# Side-chain requirements of a minibinder against an LprI-like domain

The site considered here, on the lysozyme inhibitor LprI-like N-terminal domain-containing protein, poses a problem of mixed chemistry. Its helices expose both aliphatic groups and glutamates, and a polar loop runs alongside them. A binder must cover the nonpolar surface while leaving the polar groups with partners or access to water.

The target sequence is: MRLSSLFIVIGLVVSNSFAYAGDRCNNATTQPELTECSAQAYQTADEALNEAYQVLVDQLSNNTASLEKLRAAQRAWIGFRDTECAFESSAVEGGSAQPMVRNGCLEGLTEARAETLRKHAECEEGDLSCPR

The starting minibinder, of 81 residues, is: SLDALEKALESMPKGTALKIFKAFMRLAKRNGMSEEVAAKFFSNFVSDNYDEFKESFEKKGLNPSPEEIKEVMMRLFEKYQ

Structure prediction before any mutation:
């Protein structure tokens, strides 16, 4: 009975070899695998963006005029992101690679936007480039 | 030379094959893909898209073989890991 529990613990330690057995995305070579992995990468970037955006929204909670401008800028940026990535992937439209190319575009633009919003949230008072 | 091909590939205008290559490279870096995985992908990828790559390189005064293109892609893969 205690040996069975020890095997479970040992199995969990060997299961840290998840990286040893290979993550699905570090072994992806097919279009379906790459599409799924690119979707996960975009989702991660989207979460980072929403986090950075919410920090900025909270910082501007007592400045309604600036908050309204931030919200309008974000809506316009979402529209740009979606239409730009539709354009970027148009050369592969109808092909099995289209979703992976589109997701890569979405991830790249979203990561860049998240970094821009983080910089706005982190800029010091008196910095002329600081929107706050 | 491989150096000239590398610079040409990095500076190419966005084409169908180049977009797929760049999307793969981003994923490979994010997921820590091995040289074995990359070599497997590039072998089929270059073969399937050789005419597009050849045309793009010719516009830059270069005429690489499929093997030279694969070698440049592996070189970039190792550089950006």
């Amino acid at each position: 009975m205690r040996l069975s529990s020890l095997f479970i613990v040992i199995g969990l330690v060997v299961s840290n070899s998840f990286a040893y057995a290979g993550d699905r995305c570090n072994n992806a070579t097919t279009q379906p695998e790459l599409t799924e992995c690119s979707a996960q990468a975009y989702q991660t970037a989207d979460e980072a963006l929403n986090e950075a955006y919410q920090v900025l929204v909270d910082q501007l909670s007592n400045n309604t005029a600036s908050l309204e401008k931030l919200r309008a800028a974000q809506r316009a940026w979402i529209g740009f992101r979606d239409t730009e990535c539709a354009f970027e992937s148009s050369a592969v439209e109808g092909g099995s690679a289209q979703p992976m190319v589109r997701n890569g575009c979405l991830e790249g633009l979203t990561e860049a936007r998240a970094e821009t919003l983080r910089k706005h949230a982190e800029c010091e008072e008196g910095d002329l480039s600081c929107p706050r | 030379s491989l150096d000239a091909l590398e610079k040409a590939l990095e500076s190419m205008p966005k084409g169908t094959a180049l977009k797929i290559f760049k999307a793969f490279m981003r994923l490979a870096k994010r997921n820590g893909m091995s040289e074995e995985v990359a070599a497997k992908f590039f072998s089929n990828f270059v073969s399937d898209n050789y005419d597009e790559f050849k045309e793009s390189f010719e516009k830059k005064g270069l005429n690489p073989s499929p093997e030279e293109i694969k070698e440049v892609m592996m070189r970039l893969f190792e550089k950006y890991q």

All structures and effects on binding described here are computed rather than measured. Each candidate carries one substitution and is compared with the reference, the best design up to that point. Initially, the binder's second helix lies across target Leu34, Val92 and Met100 and forms salt bridges with target Glu88, Glu107 and Glu111. The following loop and third helix meet the target around Asn26, Thr29 and Leu34.

## 1. Phenylalanine in place of Met33

The predicted effect of phenylalanine in place of binder Met33 is strongly unfavorable for binding. Methionine, in the loop between the second and third helices, rests against target Asn26, whereas the candidate cannot be placed reliably on the target. A rigid ring may fit poorly where a flexible chain can adapt.

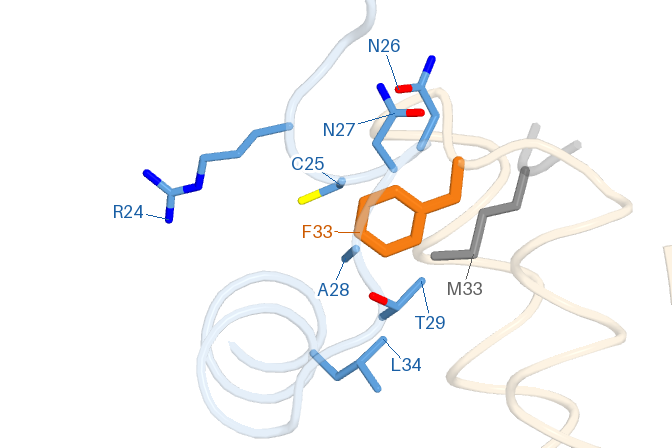
Phenylalanine (orange) in place of Met33 (gray), overlaid on the earlier pose, with target residues including Asn26 and Asn27 in blue. Only one of the repeated predictions is pictured each time, with dashes for its possible hydrogen bonds; a bond that most other predictions lack is treated as absent in the text.

## 2. Alanine in place of Phe41

Alanine in place of Phe41, applied to the binder's third helix, yields a tighter predicted binder. The ring touched target Leu34, while the methyl group meets target Thr29. Binder Asn44 gains a hydrogen bond to the Thr29 backbone, and binder Phe45 reaches target Gln31 and Leu34, although binder Thr16 and Arg30 lose their packing against target Val92 and Ala41, respectively. Removing bulk probably lets the helix settle more favorably. This candidate becomes the reference.

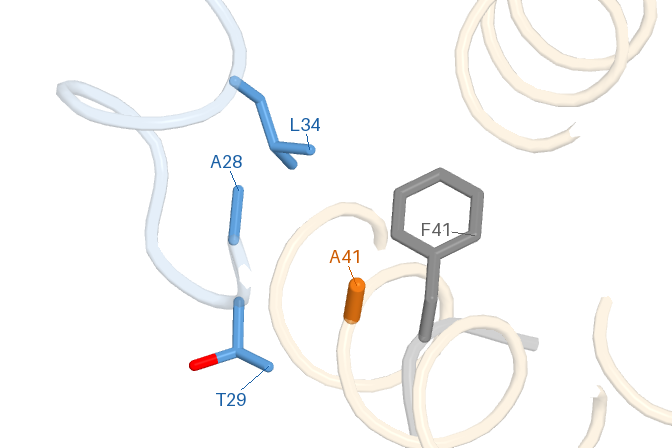
Alanine in place of Phe41, beside target Ala28, Thr29 and Leu34.

## 3. Asparagine in place of Leu27

With asparagine in place of binder Leu27, predicted binding goes down sharply. From the second helix, leucine covers target Leu34, Cys37, Ser38 and Met100; with asparagine, no dependable complex emerges. An amide is probably costly to bury against this largely nonpolar patch.

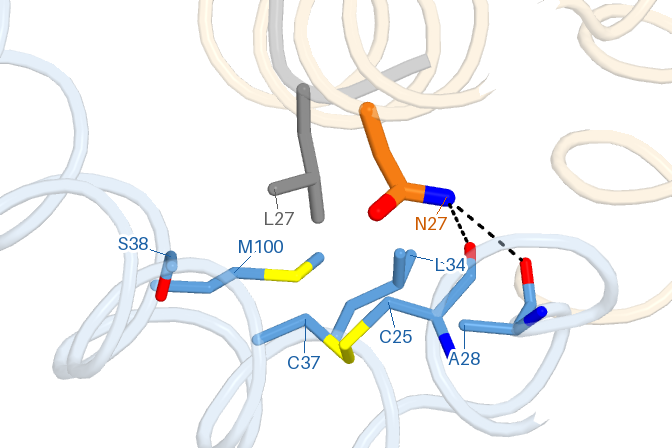
Asparagine in place of Leu27, with target Leu34, Cys37, Ser38 and Met100.

## 4. Serine in place of Val37

Serine in place of binder Val37 has a strongly unfavorable computed effect on binding. Valine, on the third helix, lies against target Asn27, and the candidate's position is uncertain. Even a polar loop offers carbon atoms to pack against, which serine may cover poorly.

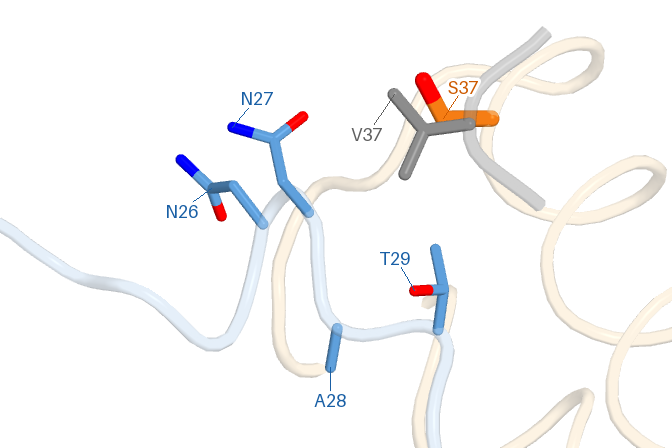
Serine in place of Val37, near target Asn26 through Thr29.

## 5. Aspartate in place of Asn31

Aspartate in place of Asn31, on the binder's second helix, yields a far looser binder in the model. The amide contacts target Cys25, while the carboxylate variant has no well-defined binding mode. Since the side chains are similar in shape, negative charge is the likely liability.

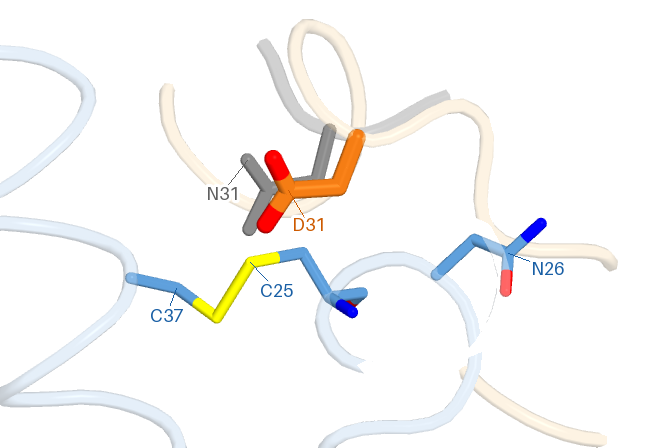
Aspartate in place of Asn31, with target Cys25, Asn26 and Cys37.

## 6. Arginine in place of Asn31

With arginine in place of binder Asn31, predicted binding stays about level. Arginine keeps the contact with target Cys25, though binder Ile20 and Arg26 lose their packing against target Val92 and Gly104, respectively. The position appears to tolerate length and positive charge, but the reference retains asparagine.

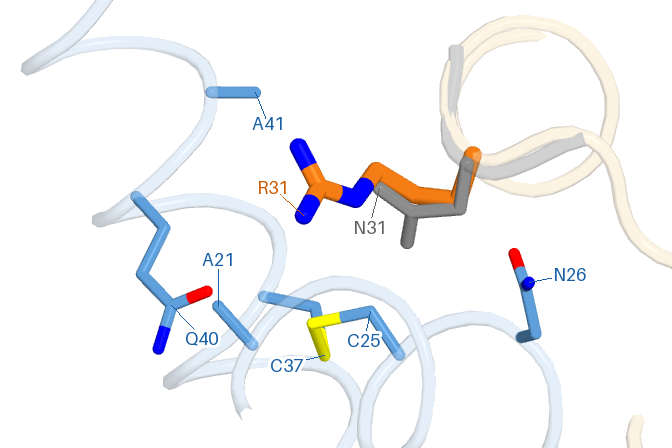
Arginine in place of Asn31, with target Cys25, Asn26, Cys37 and Gln40.

## 7. Threonine in place of Arg26

The modelled effect of threonine in place of binder Arg26 is unfavorable for binding. Arginine extends from the second helix to form salt bridges with target Glu107 and Glu111 and a hydrogen bond to the backbone of target Gly104. Threonine makes no persistent contact, presumably lacking both the reach and the charge.

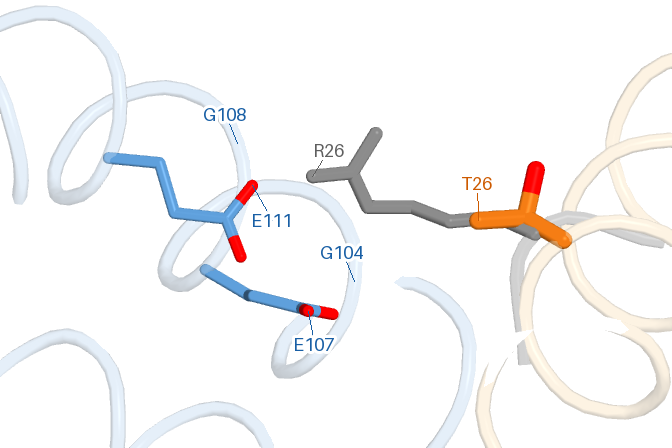
Threonine in place of Arg26, opposite target Gly104, Glu107 and Glu111.

## 8. Glutamate in place of Met33

Glutamate in place of Met33, applied to the binder's loop, is predicted to yield a much looser binder. Methionine's contact with target Asn26 gives way to an unresolved arrangement of the chains. Together with the phenylalanine result, this suggests a need for a side chain both flexible and nonpolar.

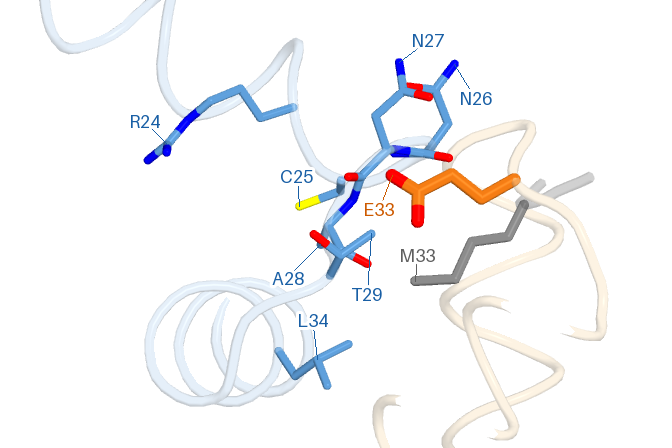
Glutamate in place of Met33, overlaid on the earlier pose beside target Cys25, Asn26 and Asn27.

## 9. Alanine in place of Thr16

With alanine in place of binder Thr16, predicted binding goes up greatly. Either residue only grazes target Ala91 and Val92, so the contacts do not explain the gain. Alanine's greater helix propensity may stabilize the second helix. The new reference carries both Ala16 and Ala41.

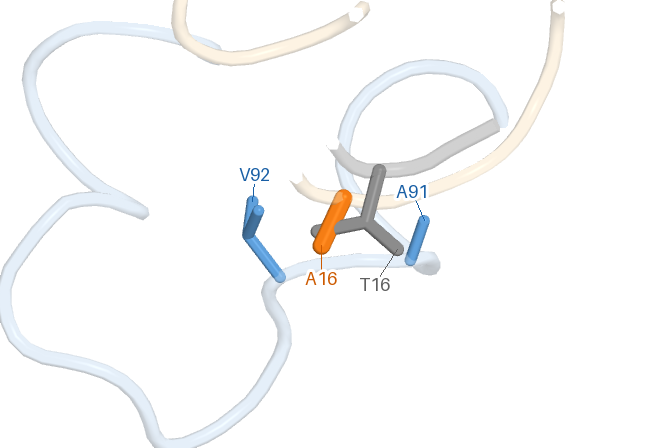
Alanine in place of Thr16, near target Ala91 and Val92.

## 10. Tryptophan in place of Ala23

Tryptophan in place of binder Ala23 is expected to be highly unfavorable for binding. Alanine sits where the second helix crosses target Met100 and Val101, and the candidate finds no convincing placement. There is probably too little room for an indole ring.

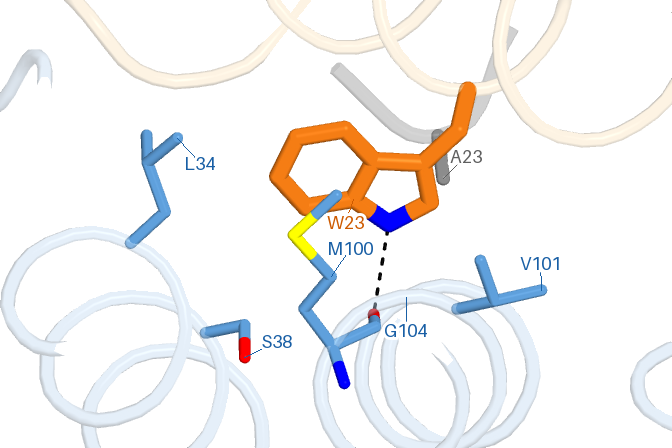
Tryptophan in place of Ala23, with target Met100, Val101 and Gly104.

## 11. Leucine in place of Ala41

Leucine in place of binder Ala41 yields a far looser predicted complex. Alanine fits against target Thr29, whereas leucine leaves the binding geometry undetermined. This supports the inference that the third helix needs a small residue here.

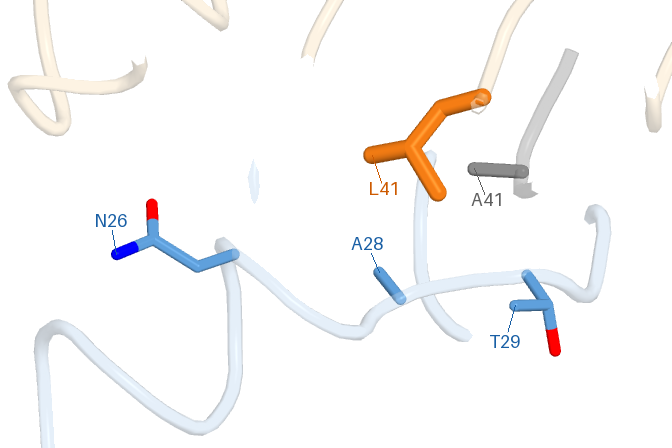
Leucine in place of Ala41, beside target Asn26, Ala28 and Thr29.

## 12. Asparagine in place of Lys40

With asparagine in place of binder Lys40, computed binding falls steeply. Lysine, on the third helix, lies along target Thr29. Asparagine holds no lasting contact, and binder Asn44 also loses its hydrogen bond to the Thr29 backbone. Lysine's long aliphatic stem may help keep helix and loop aligned.

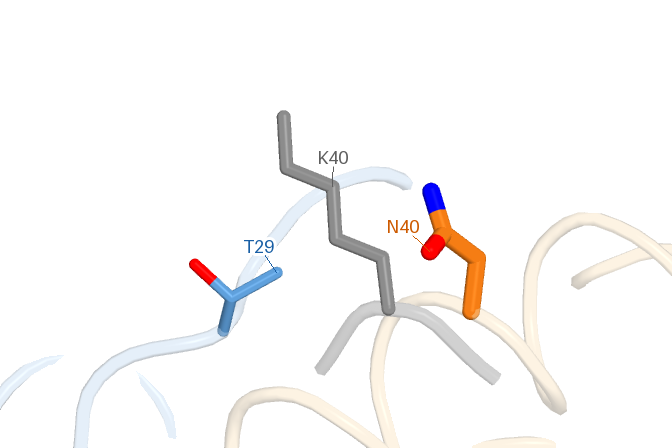
Asparagine in place of Lys40, next to target Thr29.

## 13. Alanine in place of Val37

The predicted effect of alanine in place of binder Val37 is strongly unfavorable for binding. Valine touches target Asn27, and the smaller variant cannot be positioned with confidence. Because alanine and serine both fare poorly, lost packing volume is a likelier cause than polarity alone.

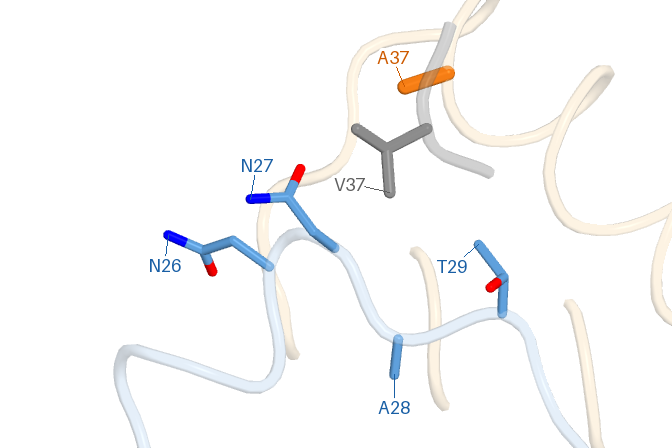
Alanine in place of Val37, near target Asn26 through Thr29.

## 14. Phenylalanine in place of Leu27

Phenylalanine in place of Leu27, applied to this binder, yields much looser modelled binding. The ring still meets target Leu34, Cys37 and Ser38 but misses Met100, and binder Arg26 loses its salt bridge to target Glu107. Hydrophobicity seems insufficient without the matching shape.

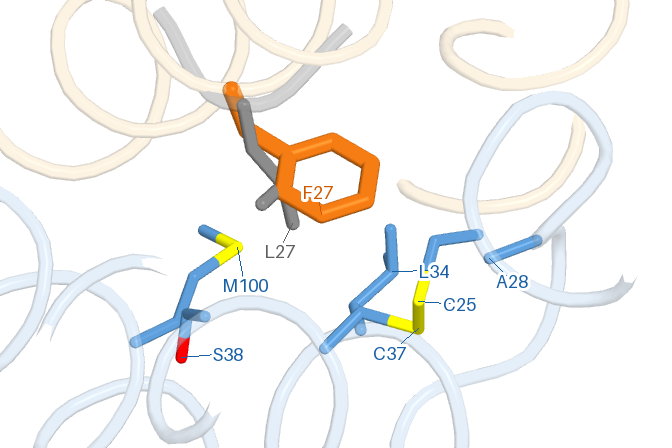
Phenylalanine in place of Leu27, with target Leu34, Cys37, Ser38 and Met100.

## 15. Leucine in place of Phe45

With leucine in place of binder Phe45, predicted binding goes up. On the third helix, phenylalanine touched target Gln31, Leu34, Ala97 and Met100. Leucine keeps only Gln31 and Met100, and binder Glu52 loses contact with target Gly95. These losses do not account for the gain, though a smaller side chain may pack with less strain. Leu45 joins Ala16 and Ala41 in the reference.

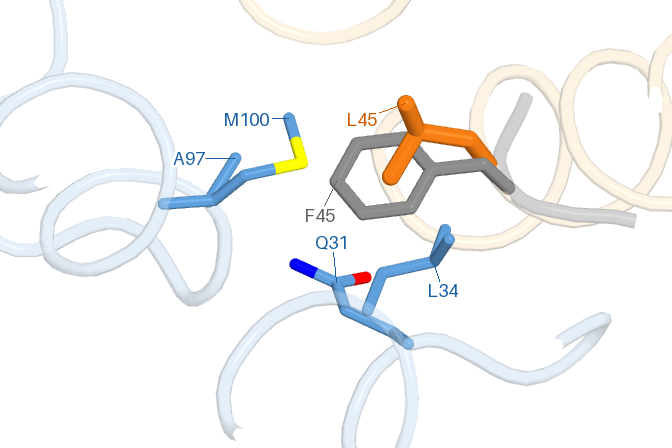
Leucine in place of Phe45, with target Gln31, Leu34, Ala97 and Met100.

## 16. Phenylalanine in place of Ala41

Phenylalanine in place of binder Ala41, a return to the starting residue, is computed to be strongly unfavorable for binding. The ring contacts target Leu34 instead of Thr29, and binder Lys19 gains packing against target Glu88. However, binder Lys40 and Asn44 release target Thr29, and binder Leu45 leaves target Met100. The ring plausibly props the third helix away from the target.

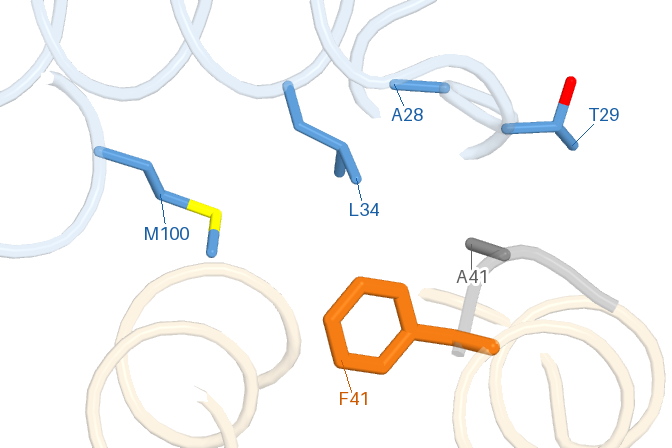
Phenylalanine in place of Ala41, with target Thr29, Leu34 and Met100.

## 17. Leucine in place of Gly32

Leucine in place of Gly32, in the binder's loop, yields a far looser predicted binder. Glycine only brushes target Asn26; leucine forms a backbone-to-backbone hydrogen bond with it and touches target Ala41. Binder Lys14 and Lys19 also gain contacts around target Ala91. Yet binder Leu27, Asn31 and Met33 lose target Leu34, Cys25 and Asn26, respectively. Glycine may permit a turn that keeps these neighbors seated.

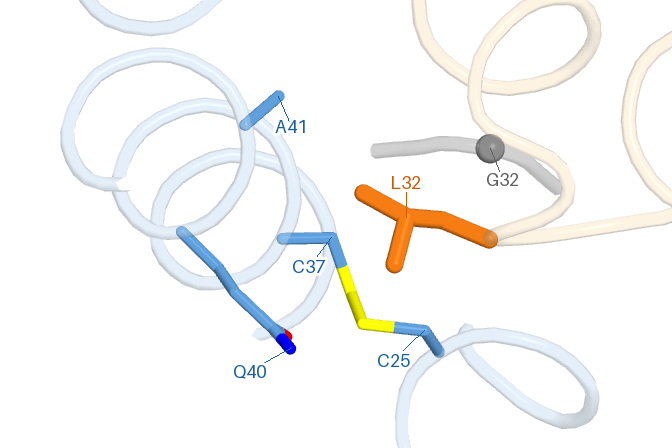
Leucine in place of Gly32, with the earlier binder overlaid on the new pose near target Cys25, Cys37, Gln40 and Ala41.

## 18. Glutamine in place of Asn31

With glutamine in place of binder Asn31, expected binding is essentially unchanged. The longer amide preserves contact with target Cys25, consistent with a position more sensitive to negative charge than to length. The reference keeps asparagine.

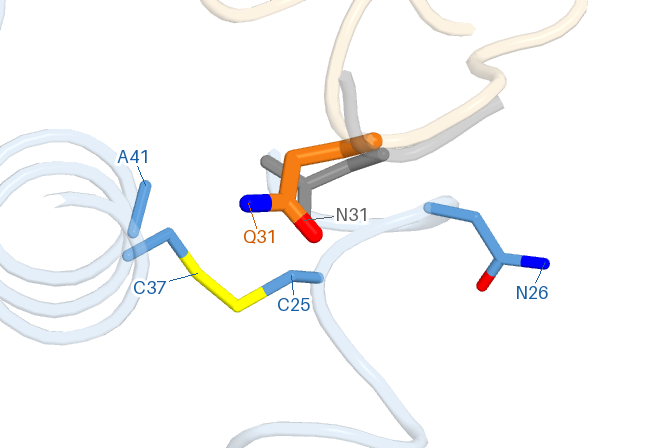
Glutamine in place of Asn31, with target Cys25, Asn26 and Cys37.

## 19. Tyrosine in place of Leu27

Tyrosine in place of binder Leu27 has an unfavorable predicted effect on binding. It retains target Leu34 and Cys37, loses Ser38, and forms a hydrogen bond to the backbone of target Cys25. Binder Arg26 gains a hydrogen bond to the backbone of target Gly104, and binder Asn31 reaches target Asn26. These additions may partly offset an awkward aromatic fit, but leucine is retained.

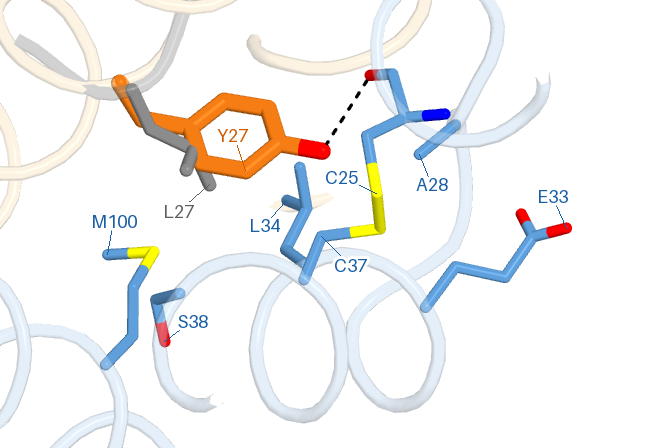
Tyrosine in place of Leu27, with target Cys25, Leu34, Cys37 and Ser38.

## The resulting design and the preferences of the site

The best design combines alanine in place of Thr16, alanine in place of Phe41 and leucine in place of Phe45. It is predicted to bind far better than the start, with a confidently modelled interface.

Its sequence is: SLDALEKALESMPKGAALKIFKAFMRLAKRNGMSEEVAAKAFSNLVSDNYDEFKESFEKKGLNPSPEEIKEVMMRLFEKYQ

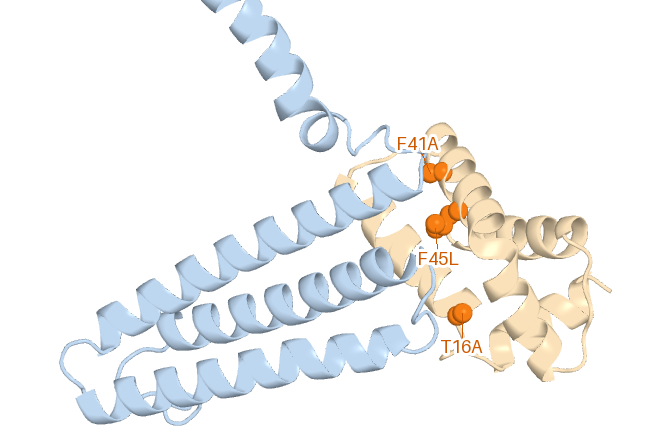
The whole final complex, with the target pale blue, the binder pale orange and the side chains that differ from the start as orange spheres.

On the binder's second helix, the predictions favor a compact nonpolar center: small Ala23 against target Met100 and Val101, and aliphatic Leu27 against target Leu34, Cys37 and Ser38. Binder position 26 favors long, cationic arginine facing target Glu107 and Glu111. At the margins, binder position 16 prefers alanine to threonine, and position 31 accepts either amide or arginine. Binder Lys19 and Arg30 add salt bridges and Ile20 and Phe24 add packing, although none of these was varied.

In the binder's loop and third helix, the predictions favor Gly32, flexible Met33, branched Val37 and long Lys40 along the target's polar loop. Alanine at binder position 41 appears to let Asn44 bond to the backbone of target Thr29, and leucine at binder position 45 suits target Gln31 and Met100.

The predictions disfavor bulk at binder positions 23, 32 and 41, rings at 27 and 33, a small amide at 27, negative charge at 31 and 33, and shorter side chains at 26, 37 and 40. Across this series, a side chain's apparent fit to its space is a better guide to predicted binding than the addition of contacts.